A binder for this site on a glutaredoxin-like protein from Eurotiales had to satisfy a chemically mixed surface, where exposed hydrophobic side chains lay among acidic and basic groups and open stretches of backbone. Covering the nonpolar parts risked stripping water from polar groups without giving them new partners. All structures and binding outcomes described here were computed, and none was measured.

Target sequence: MFPTRALLTSARLTLFTRAGCGLCDTAKNTVLQLQKRRSFEYVEQDIMDSGNKQWKDVYEFDVPVLHVQSVNDGLPKAADLSDARKLFHRWTEQEVERSVEEAEKQYS

Starting binder, a 94-residue minibinder: NLFEEYEELFEKHGLSEHLRIFRELYEEIMEEAEDDEGQREEIENTFSYALRALAELLEKTDDEEEALNYIRKAFRYPMRHFEYDDEEFEEAFQ

Predicted starting complex, target first:
Amino acid sequence: MFPTRALLTSARLTLFTRAGCGLCDTAKNTVLQLQKRRSFEYVEQDIMDSGNKQWKDVYEFDVPVLHVQSVNDGLPKAADLSDARKLFHRWTEQEVERSVEEAEKQYS
Amino acid sequence: NLFEEYEELFEKHGLSEHLRIFRELYEEIMEEAEDDEGQREEIENTFSYALRALAELLEKTDDEEEALNYIRKAFRYPMRHFEYDDEEFEEAFQ
Repeated sequence: MFPTRALLTSARLTLFTRAGCGLCDTAKNTVLQLQKRRSFEYVEQDIMDSGNKQWKDVYEFDVPVLHVQSVNDGLPKAADLSDARKLFHRWTEQEVERSVEEAEKQYS
Repeated sequence: NLFEEYEELFEKHGLSEHLRIFRELYEEIMEEAEDDEGQREEIENTFSYALRALAELLEKTDDEEEALNYIRKAFRYPMRHFEYDDEEFEEAFQ
């Protein structure tokens, strides 16, 4: 288990959302269902929070938006933020899973 | 009525016709929801958000080309959100 890690690249999923958005809630539930059987980092960004003006400016009429990023454990951010895969509005577990798999293989 | 409180503000800015068309879109999408209370609430929240965003912009800004782009995006938001495809609506907001 933990003594040897075969994975050098993992995925971080960021959900951009807002309160009062039922579509956002549905999309979130899909990501969380996948997380029950697949390992990745998950964070939410509420675009209405005062610190998130840059995301509100680009996504307020597009939420939910999911970024899927490649990350390396124990290294400076090797994955460039410009390489984030993005899903918009609606997605299935399979679509999210495919994006996670691609993020895990990004350098190939 | 969700739209009545905005009529005077939008008229002041020359957007009465746009607001009318937006209201018609609301009524069409709401009709498709029928008695689905969850869906109706989602429609109200989505349109309310767009109206509040537009009202905030209109109360604070002068006429600029960037404001026009924001206004178009806000008016089109429910079509994107509900995947509603209506050529008449698109032509009105080109």

The starting design approached the target mainly through helices 3 and 4. Its Tyr49, Ala53, Tyr70, Lys73, Ala74 and Tyr77 gathered around the target's Phe61. Binder Glu42 met target Gly22 and Leu23, while binder Arg80, His81 and Glu83 reached target Leu23, Asp62, His89 and Arg90. Every swap below was made in the binder, and each mutant was compared with the baseline, the best design up to that point.

## Mutant 1: K73R

Binder Lys73, in helix 4, lay against target Phe61. Should it become arginine, recognition of the target was predicted to continue about unaltered. Arg73 kept the contact, and binder Tyr77 gained contacts with target Asp62 and Val63, while binder Tyr70 stopped packing on target Glu60. Either long, basic side chain could apparently flank the phenyl ring. The baseline was retained.

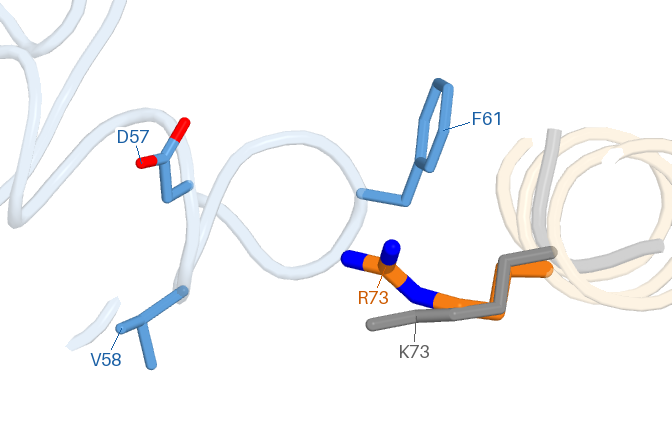
K73R near target Asp57, Val58 and Phe61, with the old side chain in gray, the new one in orange and target residues in blue. The close-ups each come from a single predicted structure, whose polar contacts are dashed; only those that persist from model to model count as bonds in the text.

## Mutant 2: F82R/E83Y

Binder Phe82, at the end of helix 4, only grazed target Arg90, whereas Glu83 in the following loop packed on that arginine and formed a salt bridge with it. The double mutant's affinity was estimated to be far lower than the baseline's. No reliable binding arrangement emerged. Removing an acid and adding a base beside Arg90 may have been costly, as may losing the phenylalanine, but the swaps were not separated.

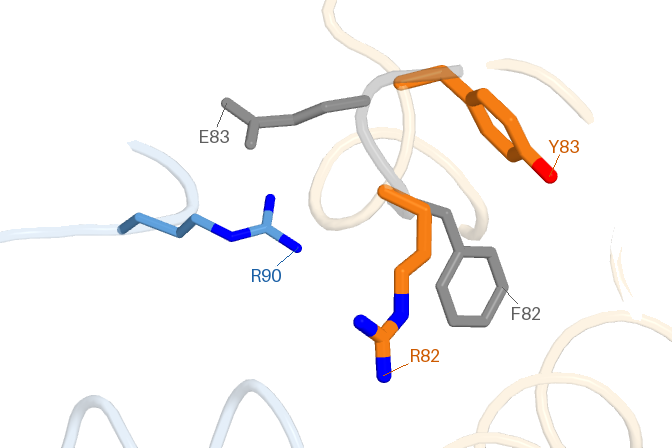
F82R/E83Y beside target Arg90, with the mutant laid onto the baseline's pose.

## Mutant 3: Y49N

Binder Tyr49, in helix 3, packed against target Arg18, Met48, Glu60 and Phe61 and hydrogen-bonded to Glu60. With Y49N in place, predicted binding was much weaker than for the baseline. The complex could not be modelled with confidence. Asparagine was probably too short to span the ring's partners, and nothing in this mutant made up the loss.

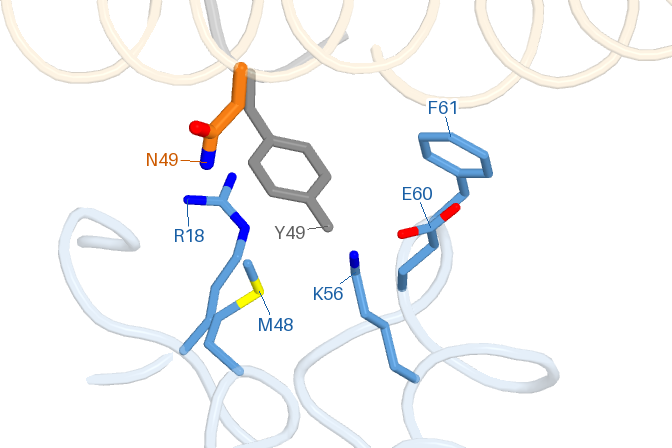
Y49N laid onto the baseline's pose among target Arg18, Met48, Glu60 and Phe61.

## Mutant 4: Y49W/Y70H

Binder Tyr49 and Tyr70, the latter in helix 4, each hydrogen-bonded to target Glu60 and packed on it and on Phe61. If both swaps went ahead, the baseline was expected to remain the better binder. Trp49 kept only target Arg18 and Met48, and His70 scarcely reached Phe61, although binder Leu57 now touched that ring. The loss of both tyrosines' bonds to Glu60 plausibly explained the decline, with neither swap's share established.

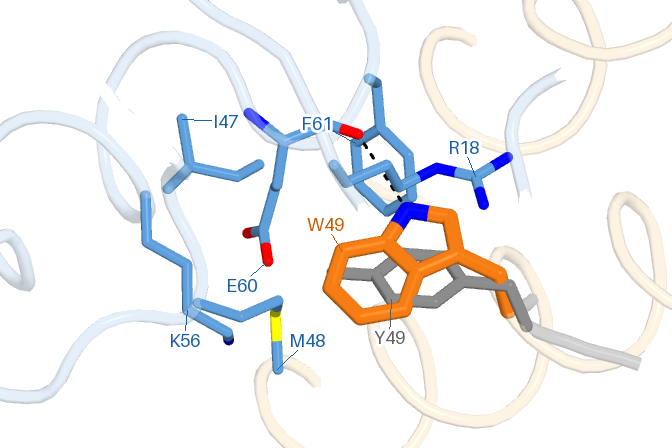
Y49W with target Arg18, Met48, Glu60 and Phe61.

## Mutant 5: H81I

Binder His81, in helix 4, rested on target Leu23, and its backbone hydrogen-bonded to target Arg90. H81I was expected to leave the complex about as stable as before. Ile81 preserved both interactions, which suggested that the imidazole was dispensable here: an aliphatic group could also cover leucine, and the backbone bond needed no particular side chain. The swap was not kept.

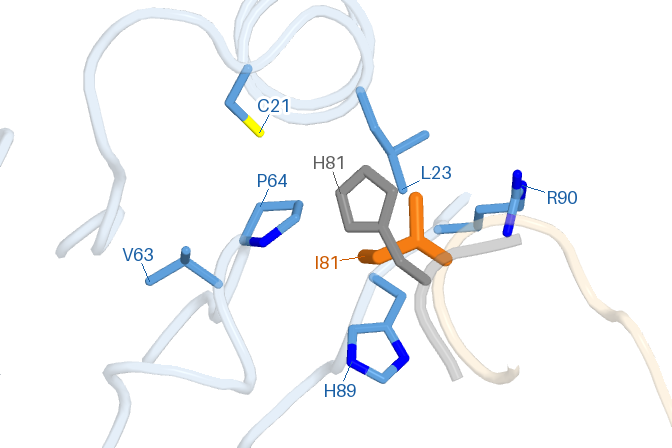
H81I with target Cys21, Leu23, Val63 and Arg90.

## Mutant 6: E83K

Binder Glu83 was the loop residue paired with target Arg90. In terms of predicted binding, E83K made the design inferior to the baseline. Lys83 still packed on Arg90, but the salt bridge gave way to neighboring positive charges. That reversal probably outweighed new contacts from binder Tyr77 to target Arg18 and from binder Arg80 to the backbone of target Phe61.

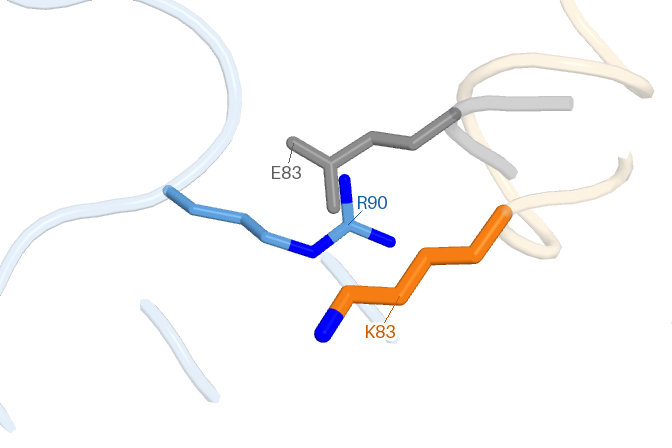
E83K beside target Arg90.

## Mutant 7: Y49Q

Binder Tyr49 linked target Arg18 and Met48 with Glu60 and Phe61. Should glutamine replace it, recognition of the target was predicted to deteriorate sharply. Gln49 packed on Arg18 and hydrogen-bonded to the backbone of target Gly20, but left the other partners behind. Binder Tyr70 also lost its packing on Glu60. The new bond seemed poor compensation for reduced coverage of Glu60 and Phe61.

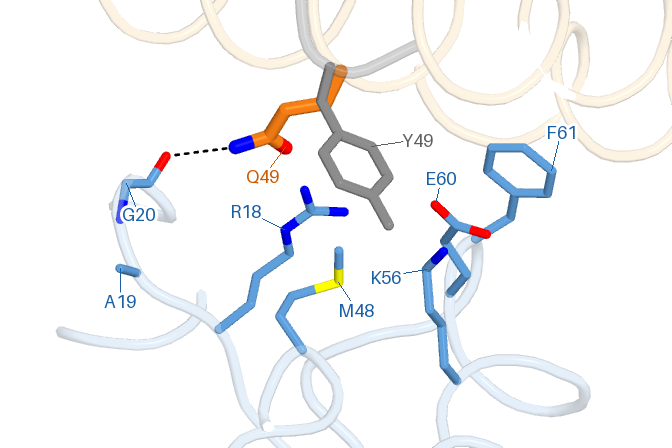
Y49Q with target Arg18, Gly20, Met48, Glu60 and Phe61.

## Mutant 8: E42D

Binder Glu42, in helix 3, packed on target Gly22 and hydrogen-bonded to the backbone of Gly22 and Leu23. The E42D mutant's affinity was estimated to be higher than the baseline's. Asp42 retained these interactions, while binder Asn45 packed on target Gly20, Thr46 hydrogen-bonded to target Arg18, and Tyr77 touched target Asp62.

A carboxylate suits exposed backbone amides at the start of a helix, and the shorter, less flexible acid may have let the binder sit closer. E42D was carried forward as the new baseline.

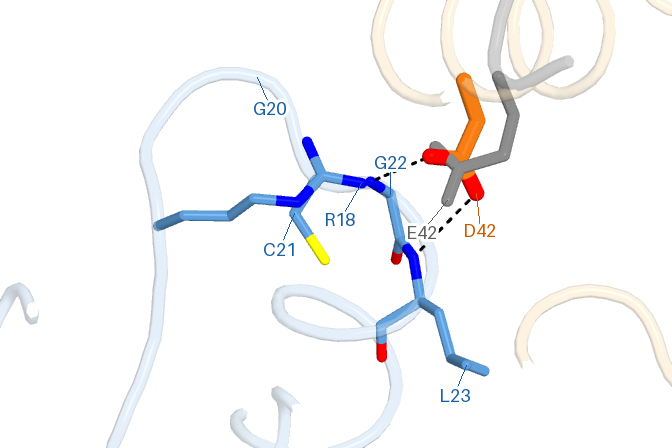
E42D with target Arg18, Gly20, Gly22 and Leu23.

## Mutant 9: D42A/R80L

Binder Asp42 held the backbone of target Gly22 and Leu23, and Arg80, in helix 4, formed a salt bridge with target Asp62 and a hydrogen bond with His89. With both swaps in place, modelled binding was far weaker than for the baseline. Ala42 made no lasting contact, and binder Asn45 and Thr46 lost their hydrogen bonds to the target. Leu80 packed on His89 and bonded to target Arg90 through its backbone, but could not pair with Asp62. Either missing charge could have contributed.

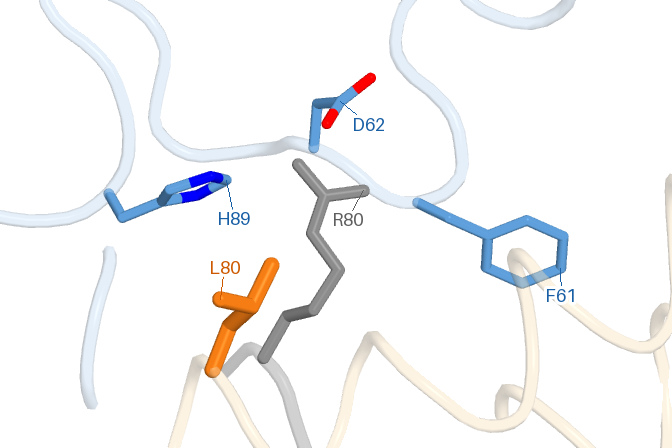
R80L with target Phe61, Asp62 and His89.

## Mutant 10: Y49L/K73R

In this baseline, binder Tyr49 kept its broad packing and hydrogen-bonded to the backbone of target Glu60, while Lys73 touched target Phe61. If these swaps went ahead, the baseline was predicted to be by far the better binder. Leu49 packed only on target Arg18, and binder Asn45 and Thr46 lost contacts with target Gly20 and Arg18. Arg73 stayed on Phe61. Since K73R alone had been neutral in the starting design, the leucine's limited reach was the likelier cause.

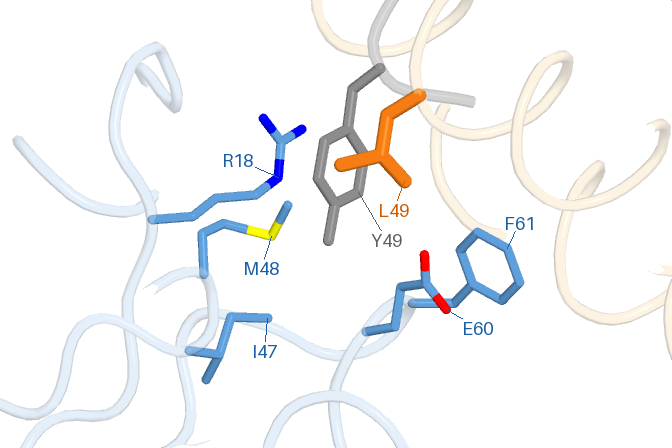
Y49L with target Arg18, Met48, Glu60 and Phe61.

## Mutant 11: Y49R

The ring of binder Tyr49 lay between target Arg18 and Glu60, residues of opposite charge. Y49R was expected to weaken the complex greatly. No dependable pose was found. Arginine might in principle have paired with Glu60, but it also removed the aromatic packing and probably brought positive charge close to Arg18.

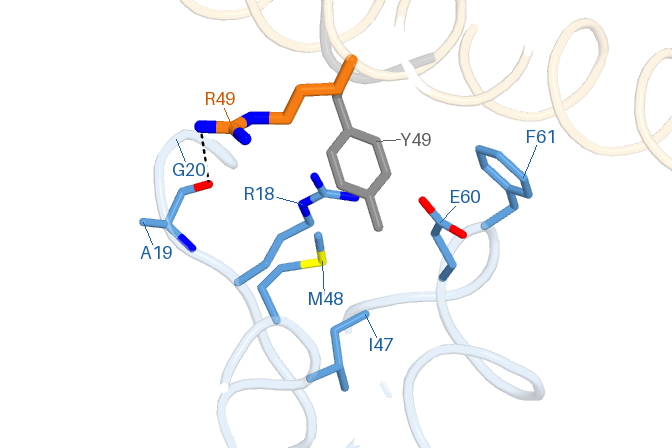
Y49R with target Arg18, Met48, Glu60 and Phe61.

## Mutant 12: D42L/H81Y

Binder Asp42 bonded to the backbone of target Gly22 and Leu23, while His81 packed on Leu23 and bonded to target Arg90 through its backbone. In terms of predicted binding, D42L/H81Y was far inferior to the baseline. Tyr81 kept the histidine's contacts, added packing on target Cys21 and hydrogen-bonded to the Leu23 backbone. Leu42 only brushed Gly22, and binder Asn45 and Thr46 again lost contacts. Loss of the carboxylate fitted the D42A/R80L result, although a penalty from the bulky tyrosine could not be excluded.

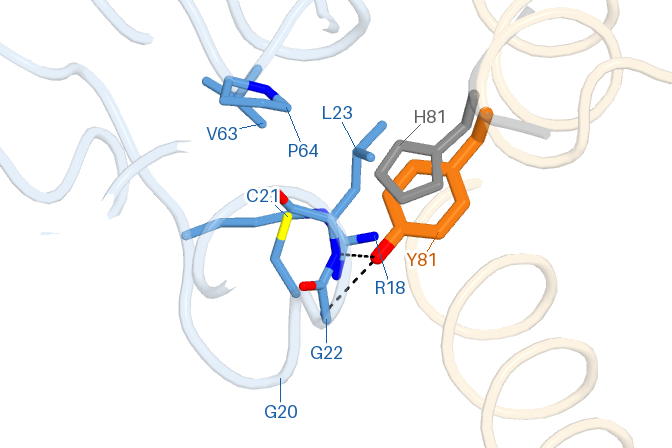
H81Y with target Cys21, Gly22, Leu23 and Val63.

## Mutant 13: Y49N/L57R

Binder Tyr49 covered target Arg18, Met48, Glu60 and Phe61, whereas Leu57, farther along helix 3, had no consistent target contact. Should both swaps be made, recognition of the target was predicted to improve. Asn49 packed on and hydrogen-bonded to Arg18 and also bonded to the backbone of target Ala19 and Gly20. Arg57 packed on Glu60 and Phe61 and formed a salt bridge with Glu60. Binder Glu56 paired with target Lys56 and binder Ala53 touched Glu60, although binder Arg52 approached the like-charged Arg18, and Asp42, Asn45 and Thr46 each gave up some contact.

Y49N alone had fared very poorly in the starting design. Here Arg57 appeared to take over the tyrosine's role at Glu60 and Phe61, leaving asparagine to serve the polar loop. L57R was never tested alone, and Asp42 was now present too, so this remained an inference. Both swaps joined E42D in the new baseline.

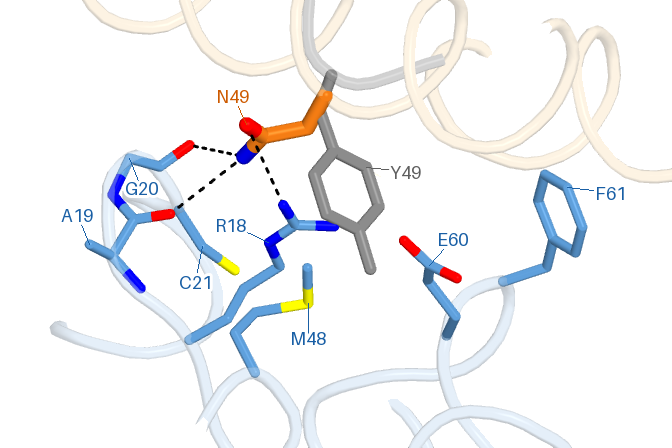
Y49N with target Arg18, Ala19, Gly20, Glu60 and Phe61.

## Mutant 14: R57M

Binder Arg57 lay across target Glu60 and Phe61 and paired with the glutamate. The R57M mutant's affinity was estimated to be much lower than the baseline's. Its placement on the target was uncertain. Methionine offered length without charge, so the result suggested that nonpolar packing alone was insufficient at this position once Tyr49 was gone.

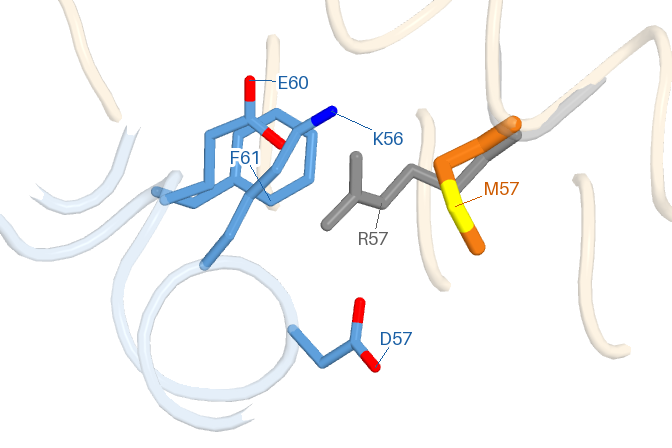
R57M laid onto the baseline's pose near target Lys56, Asp57, Glu60 and Phe61.

## Mutant 15: H81Q

Besides its contacts with target Leu23 and Arg90, binder His81 now hydrogen-bonded to the backbone of target Val63. With H81Q in place, predicted binding was about the same as for the baseline. Gln81 lost the Val63 bond but kept the others. As with isoleucine, covering Leu23 and preserving the backbone bond seemed sufficient. The baseline stood.

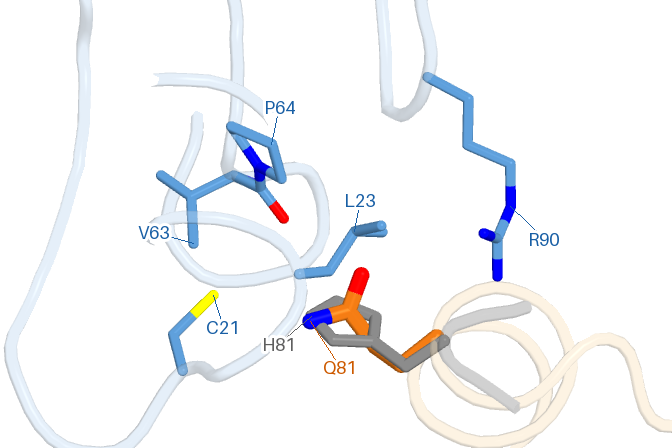
H81Q with target Leu23, Val63 and Arg90.

## Mutant 16: A53S/K73R

Binder Ala53, in helix 3, packed on target Glu60 and Phe61, and Lys73 touched Phe61. If both swaps went ahead, the baseline was expected to be roughly matched as a binder. Ser53 added hydrogen bonds to target Arg18 and Glu60, Arg73 paired with target Asp62, and binder Arg57 paired with target Asp57. Binder Asn49, however, lost its bond to Arg18. The polar gains may have been offset by that loss and the cost of displacing water. Neither swap was kept.

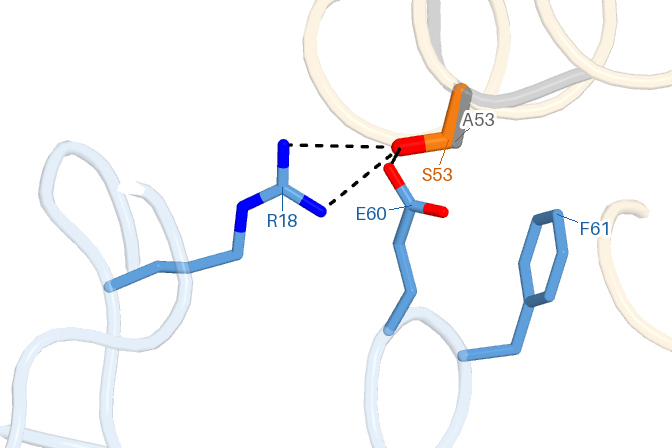
A53S, from the double mutant, with target Arg18, Glu60 and Phe61.

## Mutant 17: A53S

Here binder Ala53, with its methyl group against target Glu60 and Phe61, was changed alone. A53S was expected to leave the strength of the complex essentially unchanged. Serine kept the packing and reproduced the preceding mutant's contact changes, apart from the Arg73 salt bridge. It apparently replaced binder Asn49 as a hydrogen-bond partner of target Arg18, an exchange with no evident net benefit. The baseline kept alanine.

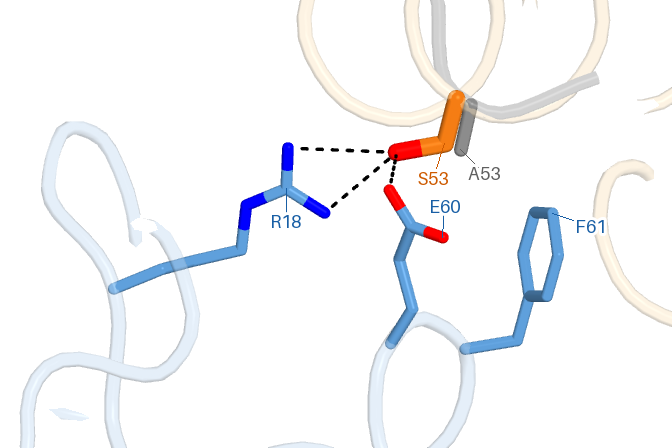
A53S as a single swap with target Arg18, Glu60 and Phe61.

## Mutant 18: K73R/F93W

Binder Lys73 flanked target Phe61, while Phe93, in helix 5, made no persistent target contact. In terms of predicted binding, K73R/F93W was on par with the baseline. Trp93 stayed out of the interface. Arg73 retained Phe61, paired with target Asp62 and bonded to the backbone of target Val58, but these additions were perhaps too exposed to water to help. The baseline was unchanged.

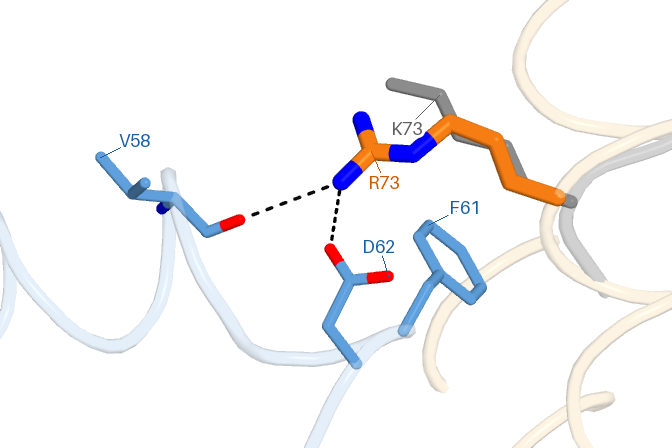
K73R with target Val58, Phe61 and Asp62.

## Mutant 19: K73R/H81Q

Binder Lys73 touched target Phe61, and His81 engaged target Leu23, Val63 and Arg90. Should both be swapped, recognition of the target was predicted to deteriorate. Arg73 kept only its packing on Phe61, and Gln81 lacked the Val63 bond. Binder Tyr70 gained contacts with target Glu60 and Phe61, but binder Ala53 left Glu60 and Arg57 lost its salt bridge to it. That broken pair may explain why swaps tolerated separately were unfavorable together, although the contacts did not show how they disturbed it.

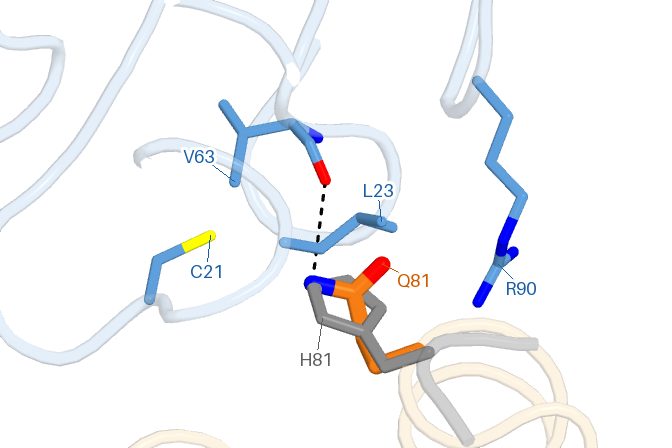
H81Q, from the double mutant, with target Leu23, Val63 and Arg90.

## Final design and site preferences

The best design overall was mutant 13, carrying E42D/Y49N/L57R. It was predicted to bind far better than the starting design, and its interface was modelled with confidence.

Final binder sequence: NLFEEYEELFEKHGLSEHLRIFRELYEEIMEEAEDDEGQREDIENTFSNALRALAERLEKTDDEEEALNYIRKAFRYPMRHFEYDDEEFEEAFQ

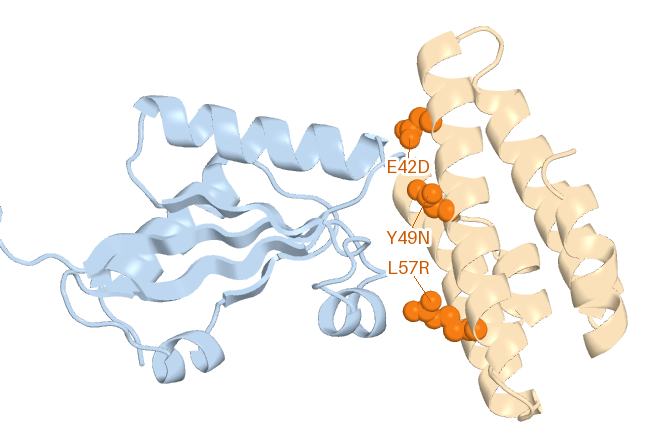
The final complex, with the target in pale blue, the binder in pale orange and the side chains that differ from the start as orange spheres.

The predictions favored a short acid at binder position 42, facing the backbone around target Gly22, and an acid at 83, facing target Arg90. They also favored thorough coverage of target Glu60 and Phe61. Tyr49 supplied this initially, but the preferred arrangement combined Arg57 on those residues with Asn49 against target Arg18, Ala19 and Gly20. Binder Ala53, Lys73, Ala74 and Tyr77 completed the surround of Phe61, and Arg80 bonded to its backbone and to target His89. Binder position 53 accepted alanine or serine, 73 lysine or arginine, and 81 histidine, isoleucine or glutamine against target Leu23.

The predictions argued against replacing Tyr49 without another partner for Glu60 and Phe61, exchanging Arg57 for methionine beside Asn49, or placing positive charge next to target Arg90. Nonpolar residues at 42 also appeared unfavorable, though they were tested only in double mutants. Extra polar contacts did not reliably improve predicted binding, and separately tolerated swaps such as K73R and H81Q could not be assumed safe in combination.